Shaping a minibinder for a response regulator domain

How can a small protein hold on to a surface where exposed leucine, isoleucine and proline lie among polar and charged side chains? It has to cover the oily patches while leaving the polar groups with partners or with water. That is the problem posed by this response regulatory domain-containing protein from an unclassified Candidatus Omnitrophota bacterium. All structures and outcomes here are model predictions, untested by experiment.

The target's sequence is: MAKRILVIDDSRLNLGIISQALSQAGFEVATANNGNEGLEKFKKEKIDLVILDLILPGLDGFGFLQICKNDPLIKHIPVIVLTGRDSLEEIEKTKRLGALECFVKHRMPPNKIKDYIKSYFNQWK

The starting binder, 94 residues long, is: MKFRKVEPSNKNKNIQKLYKFLERFEKESEKDVKLELFKSEEGPPYTLLILIRDRKTGEVLDHAEMEIEGGIGIDDVYDLAWSAALALERIKNQ

Computed backbone of the complex, before any changes:
């Protein structure tokens, strides 16, 4: 069965681009444009990996990480953070909160995101 | 380096898909902008360039670019569109 990726980003442009790129690569994609919608989908749907923006209206990416990484039903599902800011402090904080990786958006375009996710799932076969 | 405009009427499916993203970006952008695609005449590698202009003044506000080794692939479309979307976010925050 195809892996299902949840993408959480308040930019409609970013959601559209990454959703199409991942779908073209054979993934199922769910999207959310705020942290609360993202958390709802994460709990209701069978999600295999989350791509998370740190800057979100309402529940932000740090709050999202804290909640999902303290939930025994979903804490083991990998979360990759994509951030618009190159802040070492924020990057370290996301890792401490349990993110699998934290990447800066301009250095991690959709093709590299796709390749990373494919590699992640293949190494656990 | 010399550039040639790649017209929206280009029959290449990947060029057409890129222009669909750019047209959507123009419609959804708060600032009244025009996005146009150019390709370097020299290569490989060729440079693909998207210029973002203020529609009223013609001023170049920002740009996105990437290098390709030959023809444009579907992954290049997504990557270049991503760079253009990030450039639009930079313009919005000015």
């Amino acid at each position: 069965m195809a892996k299902r990726i949840l993408v959480i980003d308040d930019s409609r442009l970013n959601l559209g681009i990454i959703s199409q790129a991942l779908s073209q690569a054979g993934f199922e994609v769910a999207t959310a444009n705020n942290g609360n919608e993202g958390l709802e989908k994460f709990k209701k749907e069978k999600i295999d990996l989350v791509i998370l923006d740190l800057i979100l209206p309402g529940l932000d990416g740090f709050g999202f990480l804290q909640i999902c990484k303290n939930d025994p039903l979903i804490k083991h599902i990998p979360v990759i953070v994509l951030t618009g800011r190159d802040s070492l402090e924020e990057i370290e904080k996301t890792k401490r909160l349990g993110a699998l990786e934290c990447f800066v958006k301009h250095r991690m375009p959709p093709n590299k995101i796709k390749d990373y996710i494919k590699s992640y799932f293949n190494q656990w076969k | 380096m010399k550039f040639r405009k790649v017209e929206p009427s280009n029959k290449n499916k990947n060029i057409q898909k890129l222009y669909k993203f750019l047209e959507r970006f123009e419609k959804e952008s708060e600032k009244d902008v025009k996005l146009e695609l150019f390709k370097s005449e020299e290569g490989p590698p060729y440079t693909l360039l998207i210029l973002i202009r203020d529609r009223k003044t013609g001023e170049v506000l920002d740009h996105a670019e990437m290098e390709i080794e030959g023809g444009i692939g579907i992954d290049d479309v997504y990557d270049l569109a991503w760079s253009a979307a990030l450039a639009l976010e930079r313009i919005k925050n000015q």

Two binder helices meet the target. The first lies against the target's Arg12, Leu13, Ile17 and Gln20, while the second spans the same target helix and the stretch from Lys105 to Lys114. Each candidate is a mutated copy of the current lead, initially the starting binder.

Is the candidate with Pro44 to Glu and Ala85 to Lys predicted to bind better, worse or the same as the current lead? Much worse, and no reliable complex emerges. Pro44 sits in a loop without steady target contact, whereas Ala85, in the second helix, rests on the target's Leu13. A long, charged lysine may fit poorly there, though the two mutations cannot be judged separately.

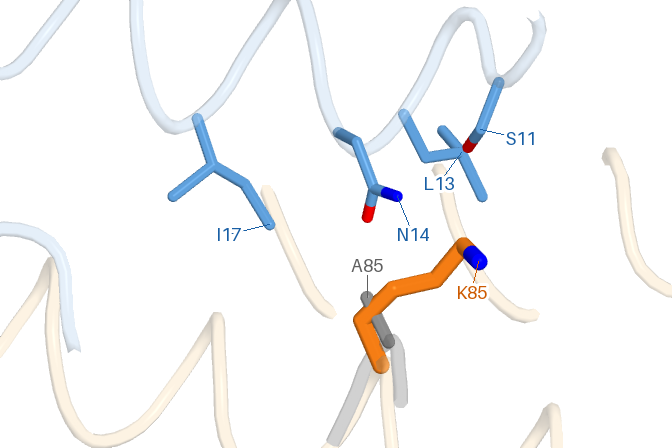
Ala85 to Lys near the target's Ser11, Leu13, Asn14 and Ile17, with the old side chain gray, the new one orange and target residues blue. The close-ups each come from a single predicted structure, whose polar contacts are dashed; only those that persist from model to model count as bonds in the text.

Would Trp82 to Pro hurt the binder's modelled grip? Yes, severely, leaving no dependable pose. In the second helix, Trp82 lies against the target's Asn14, Ile17, Leu82, Lys105, Pro109 and Pro110, and hydrogen bonds to the Lys105 backbone. Proline removes that broad ring system and probably disturbs the helix too.

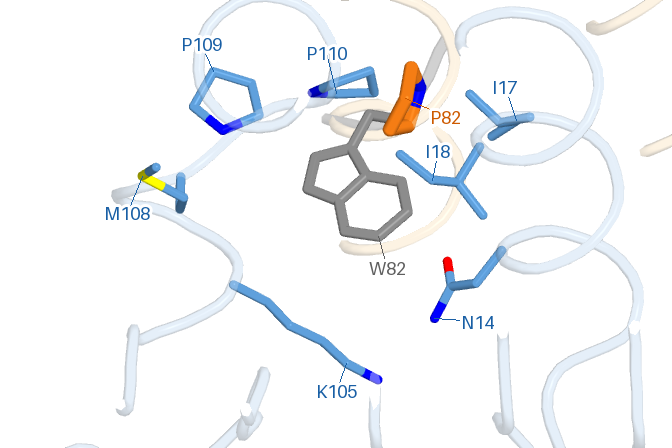
Trp82 to Pro, laid onto the earlier pose, near the target's Asn14, Ile17, Lys105 and Pro110.

Does the binder gain or lose predicted affinity with Phe25 to Trp and Asp75 to Tyr? It gains, and this candidate becomes the current lead. In the first helix, Trp25 covers the target's Leu13 and Ile17 as phenylalanine did. In the second, Asp75 touched the target's Asn111 and formed a salt bridge with Lys114. Tyr75 gives up the bridge but lies against both residues, reaches Ala21 and Gln24, and hydrogen bonds to the backbone of Ala21 and Ala25. The binder's Ile74 also meets the target's Gln24. The new contacts cluster around the tyrosine, but either mutation could contribute.

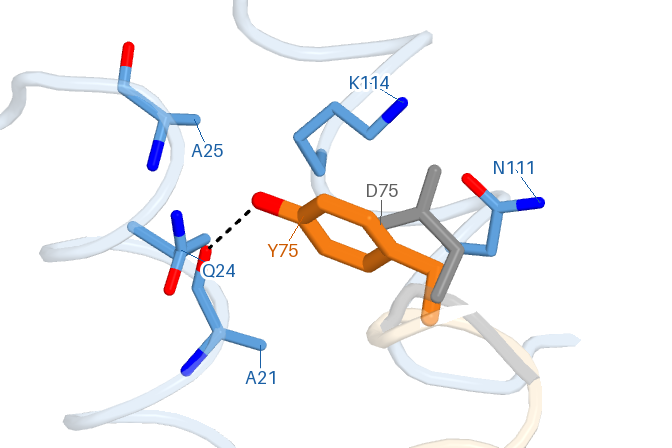
Asp75 to Tyr among the target's Ala21, Gln24, Ala25, Asn111 and Lys114.

How does Tyr75 to Ile compare with the current lead in computed binding? It is far worse, with no trustworthy placement on the target. Isoleucine is hydrophobic, but it lacks the reach and the hydroxyl that let tyrosine bond to the target's backbone at Ala21 and Ala25. Oiliness alone seems insufficient here.

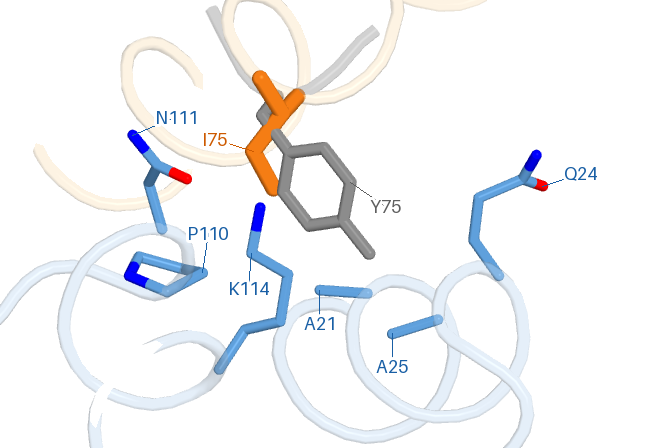
Tyr75 to Ile near the target's Ala21, Gln24, Ala25 and Asn111.

Would Arg24 to Glu be expected to weaken binding? No, it is predicted to improve it, and the mutation joins the current lead. Neither side chain at this first-helix position touches the target steadily, so contacts do not explain the gain. Swapping positive charge for negative might suit a target face bearing arginine and lysines.

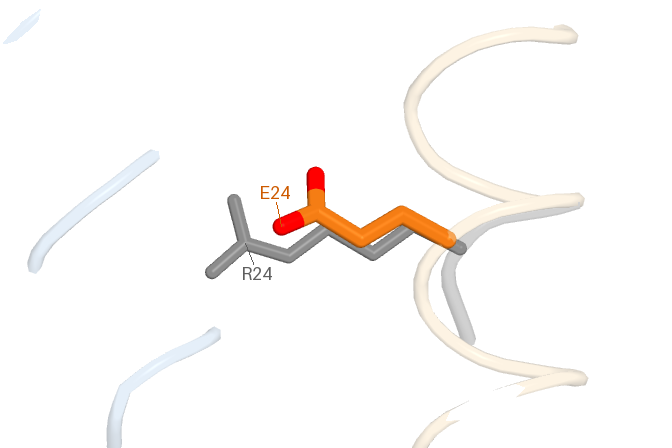
Arg24 to Glu, with no target residue close enough to be drawn.

Is predicted affinity gained or lost with Tyr75 to Val and Tyr78 to Asn? A great deal is lost, and the complex cannot be modelled with confidence. Tyr78, about a helical turn from Tyr75, lay against the target's Gln20, Ala21, Gln24 and Pro110. Shrinking both rings presumably strips much of the contact surface from this end of the helix, although each mutation's share is unknown.

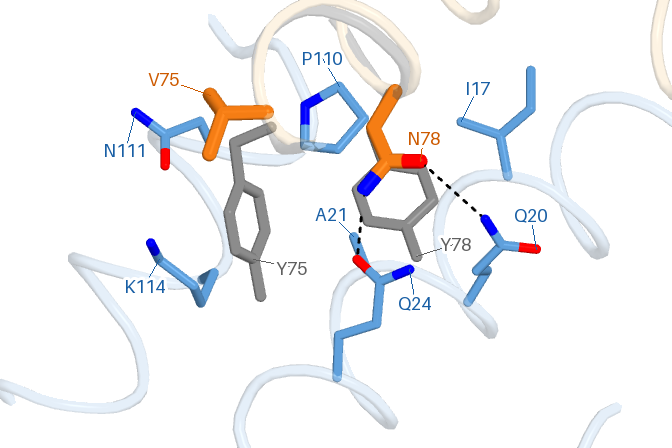
Tyr78 to Asn and Tyr75 to Val near the target's Gln20, Ala21, Gln24, Pro110 and Lys114.

Should Tyr78 to Ile bind better, worse or the same, according to the prediction? Much worse. Ile78 still touches the target's Gln20, Ala21 and Pro110 but misses Gln24. The binder's Trp82 picks up the target's Ile18, yet in the first helix Lys17 loses its hydrogen bond to the target's Gln20 and Phe21 leaves the target's Ile17. The tyrosine may therefore help seat both helices.

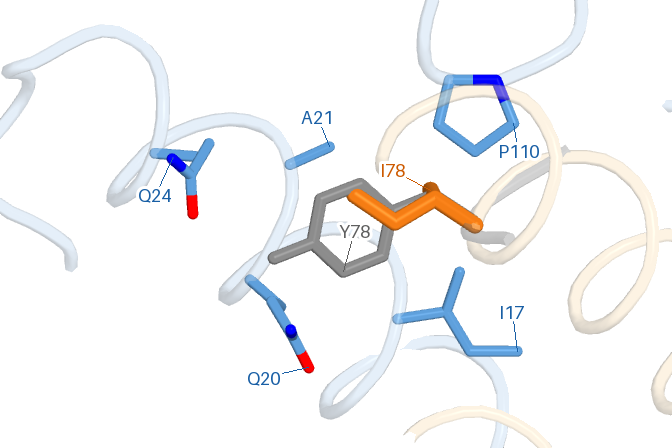
Tyr78 to Ile beside the target's Ile17, Gln20, Ala21, Gln24 and Pro110.

Would Trp82 to Pro hurt predicted binding now that the current lead has Glu24, Trp25 and Tyr75? Yes, drastically, and again no convincing pose appears. Those changes apparently cannot make up for losing tryptophan's packing and its bond to the target's Lys105 backbone, especially with a proline in the helix.

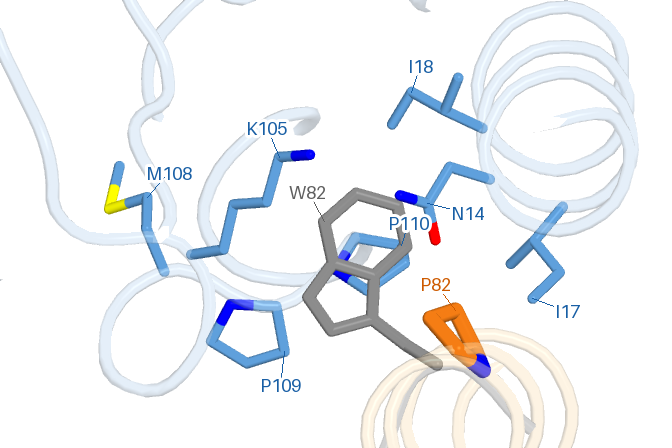
Trp82 to Pro, overlaid on the earlier design's pose, beside the target's Ile17, Lys105, Pro109 and Pro110.

Does Leu86 to Ser raise or lower computed affinity? Neither; it is roughly conserved, and the current lead keeps its leucine. Leu86, in the second helix, leans on the target's Lys105 and His106, while serine makes no lasting contact. Packing against these polar side chains seems to be worth little.

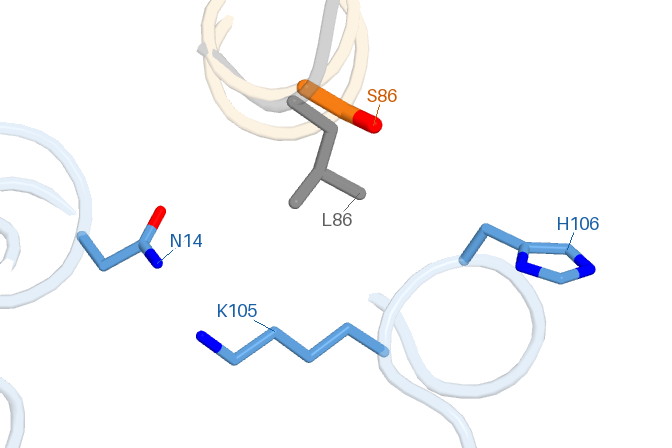
Leu86 to Ser near the target's Asn14, Lys105 and His106.

Is Trp25 to Met better, worse or the same for modelled binding? Better, and it becomes the current lead. Methionine keeps the contact with the target's Leu13 but drops Ile17. The binder's Glu24 and Glu28 now also settle against Leu13, and its Tyr78 hydrogen bonds to the target's Gln24. In exchange, its Ala85 leaves Leu13 and its Glu89 loses a hydrogen bond to the target's Ser11. A slimmer, flexible side chain may let the helices sit more comfortably.

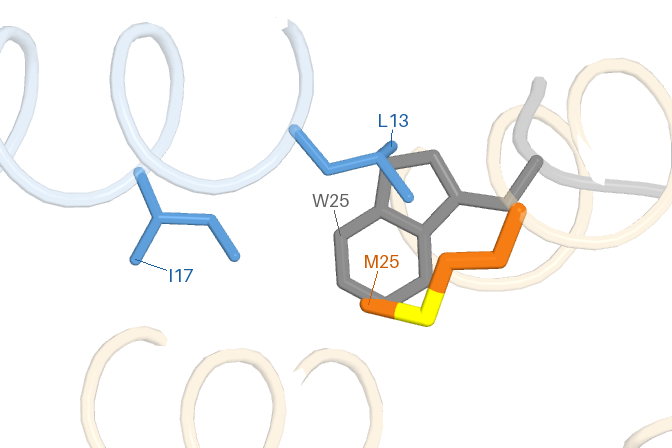
Trp25 to Met beside the target's Leu13 and Ile17.

Would Lys17 to Leu together with Tyr75 to Leu loosen the predicted grip? Yes, greatly. The binder's Lys17 hydrogen bonded to the target's Gln20, which leucine only grazes. Leu75 retains just the target's Asn111, and the binder's Ile74 and Tyr78 lose, respectively, their packing and hydrogen bond with the target's Gln24. Both mutations remove hydrogen-bonding groups, so either could be costly.

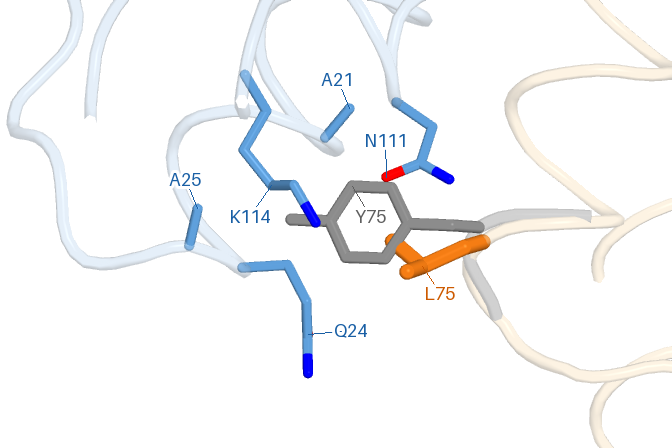
Tyr75 to Leu near the target's Ala21, Gln24, Ala25, Asn111 and Lys114.

What happens to expected affinity with Tyr75 to Glu and Asp79 to Gly? It falls steeply. Glu75 touches the target's Asn111 and forms a salt bridge with Lys114, but loses tyrosine's hold on Ala21, Gln24 and Ala25. Asp79, in the same helix, lay against the target's Pro109 and Asn111 and bonded to the Asn111 backbone; glycine merely brushes Pro109 and Pro110 and may loosen the helix. The salt bridge evidently does not offset the combined losses.

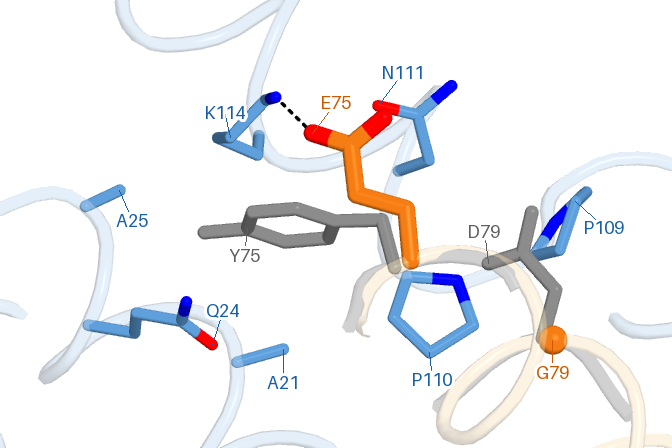
Tyr75 to Glu and Asp79 to Gly near the target's Ala21, Pro109, Pro110, Asn111 and Lys114.

Is Trp82 to Arg predicted to bind better, worse or the same? Far worse, with no credible bound arrangement. Arginine is large and can donate hydrogen bonds, but it would bring a charge into the largely nonpolar space by the target's Ile17, Leu82, Pro109 and Pro110. Since arginine suits helices, the loss suggests that tryptophan's own chemistry matters.

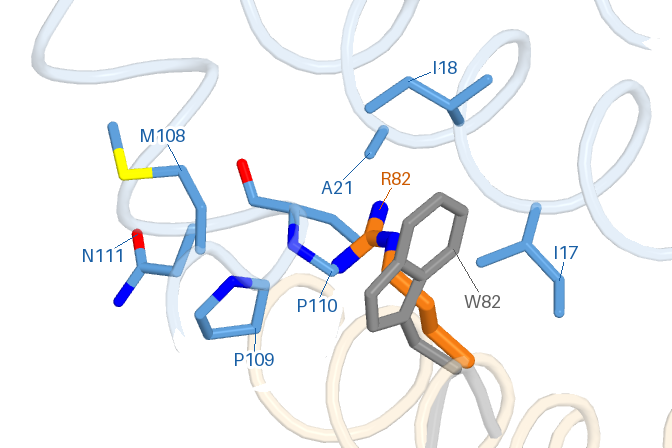
Trp82 to Arg, laid onto the earlier pose, near the target's Ile17, Ile18, Pro109 and Pro110.

Would Met25 to Phe with Tyr75 to Val harm computed binding? Yes, by a wide margin. Phe25 adds the target's Ile17 to Leu13, and the binder's Ala85 returns to Leu13 as its Glu24 leaves. Val75, however, touches only the target's Asn111, and the binder again loses the Ile74 packing and Tyr78 hydrogen bond at the target's Gln24. Earlier results make the missing tyrosine the likelier cause, though phenylalanine may contribute.

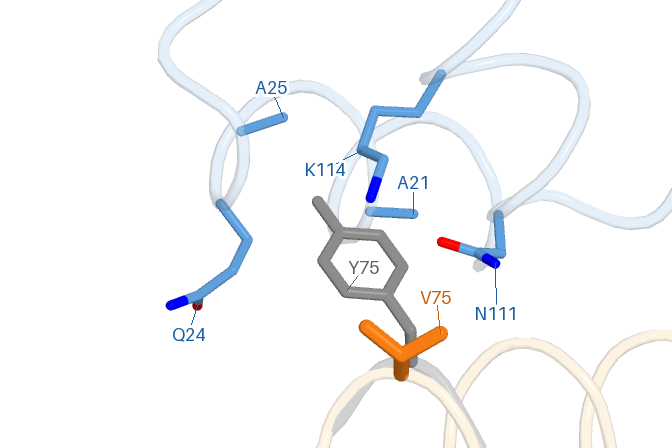
Tyr75 to Val near the target's Ala21, Gln24, Ala25 and Lys114.

Does Trp82 to Leu gain or lose predicted affinity? It loses, though less heavily than with proline or arginine. The leucine holds a pose against the target's Asn14 and Pro110, but gives up the rest of tryptophan's packing and the bond to the Lys105 backbone. It appears to have compatible oiliness but too little surface, and its side chain cannot hydrogen bond.

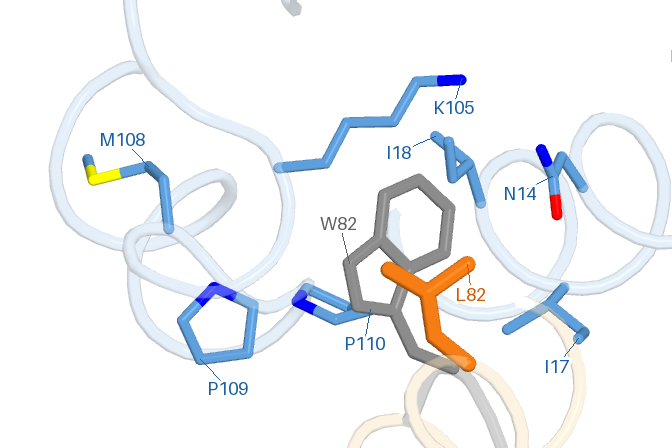
Trp82 to Leu among the target's Asn14, Ile17, Lys105, Pro109 and Pro110.

How does modelled binding with Phe21 to Lys and Glu28 to Asn compare with the current lead? It is worse. The binder's Phe21 covered the target's Ile17 and Gln20; Lys21 instead hydrogen bonds to Gln20, while the binder's Lys17 loses that bond. Asn28 gives up glutamate's salt bridge to the target's Arg12 and scarcely reaches Leu13. Lost packing, lost charge pairing or both could be responsible.

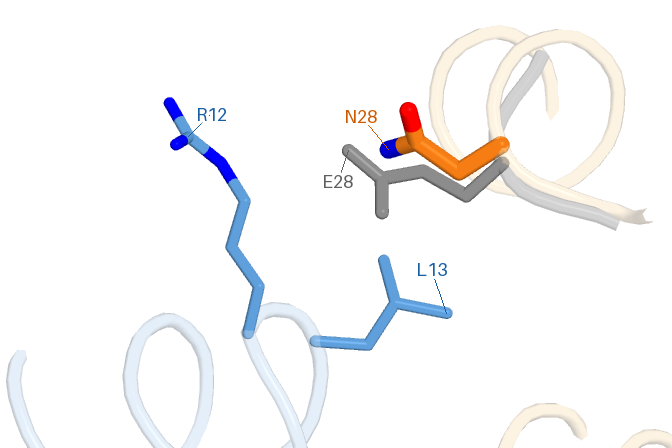
Glu28 to Asn beside the target's Arg12 and Leu13.

The best design overall carries Arg24 to Glu, Phe25 to Met (by way of Trp) and Asp75 to Tyr. It is predicted to bind far better than the start, through a confidently modelled interface in which its Glu24 joins Glu28 in pairing with the target's Arg12.

Its sequence is: MKFRKVEPSNKNKNIQKLYKFLEEMEKESEKDVKLELFKSEEGPPYTLLILIRDRKTGEVLDHAEMEIEGGIGIYDVYDLAWSAALALERIKNQ

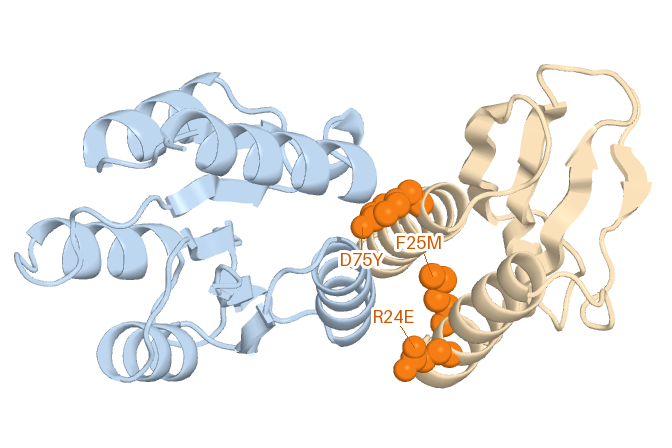
The final complex, with the target pale blue, the binder pale orange and side chains that differ from the start as orange spheres.

So what does this target want from a binder? The predictions favor three aromatic anchors on the binder's second helix: Trp82 between the target's Ile17, Lys105 and Pro110, Tyr78 across Gln20, Ala21 and Gln24, and Tyr75 reaching the backbone of Ala21 and Ala25. Each combines a broad ring with a hydrogen-bonding group. On the first helix, they favor flexible Met25 over tryptophan against the target's Leu13, and acidic Glu24 near Arg12. The binder's Lys17, Phe21, Glu28, Asp79 and Ala85 seem worth keeping, though each was changed only alongside another residue, while position 86 tolerates serine. Above all, the predictions argue against proline or positive charge at position 82, and against trading any of the three anchors for a smaller side chain, even an oily one.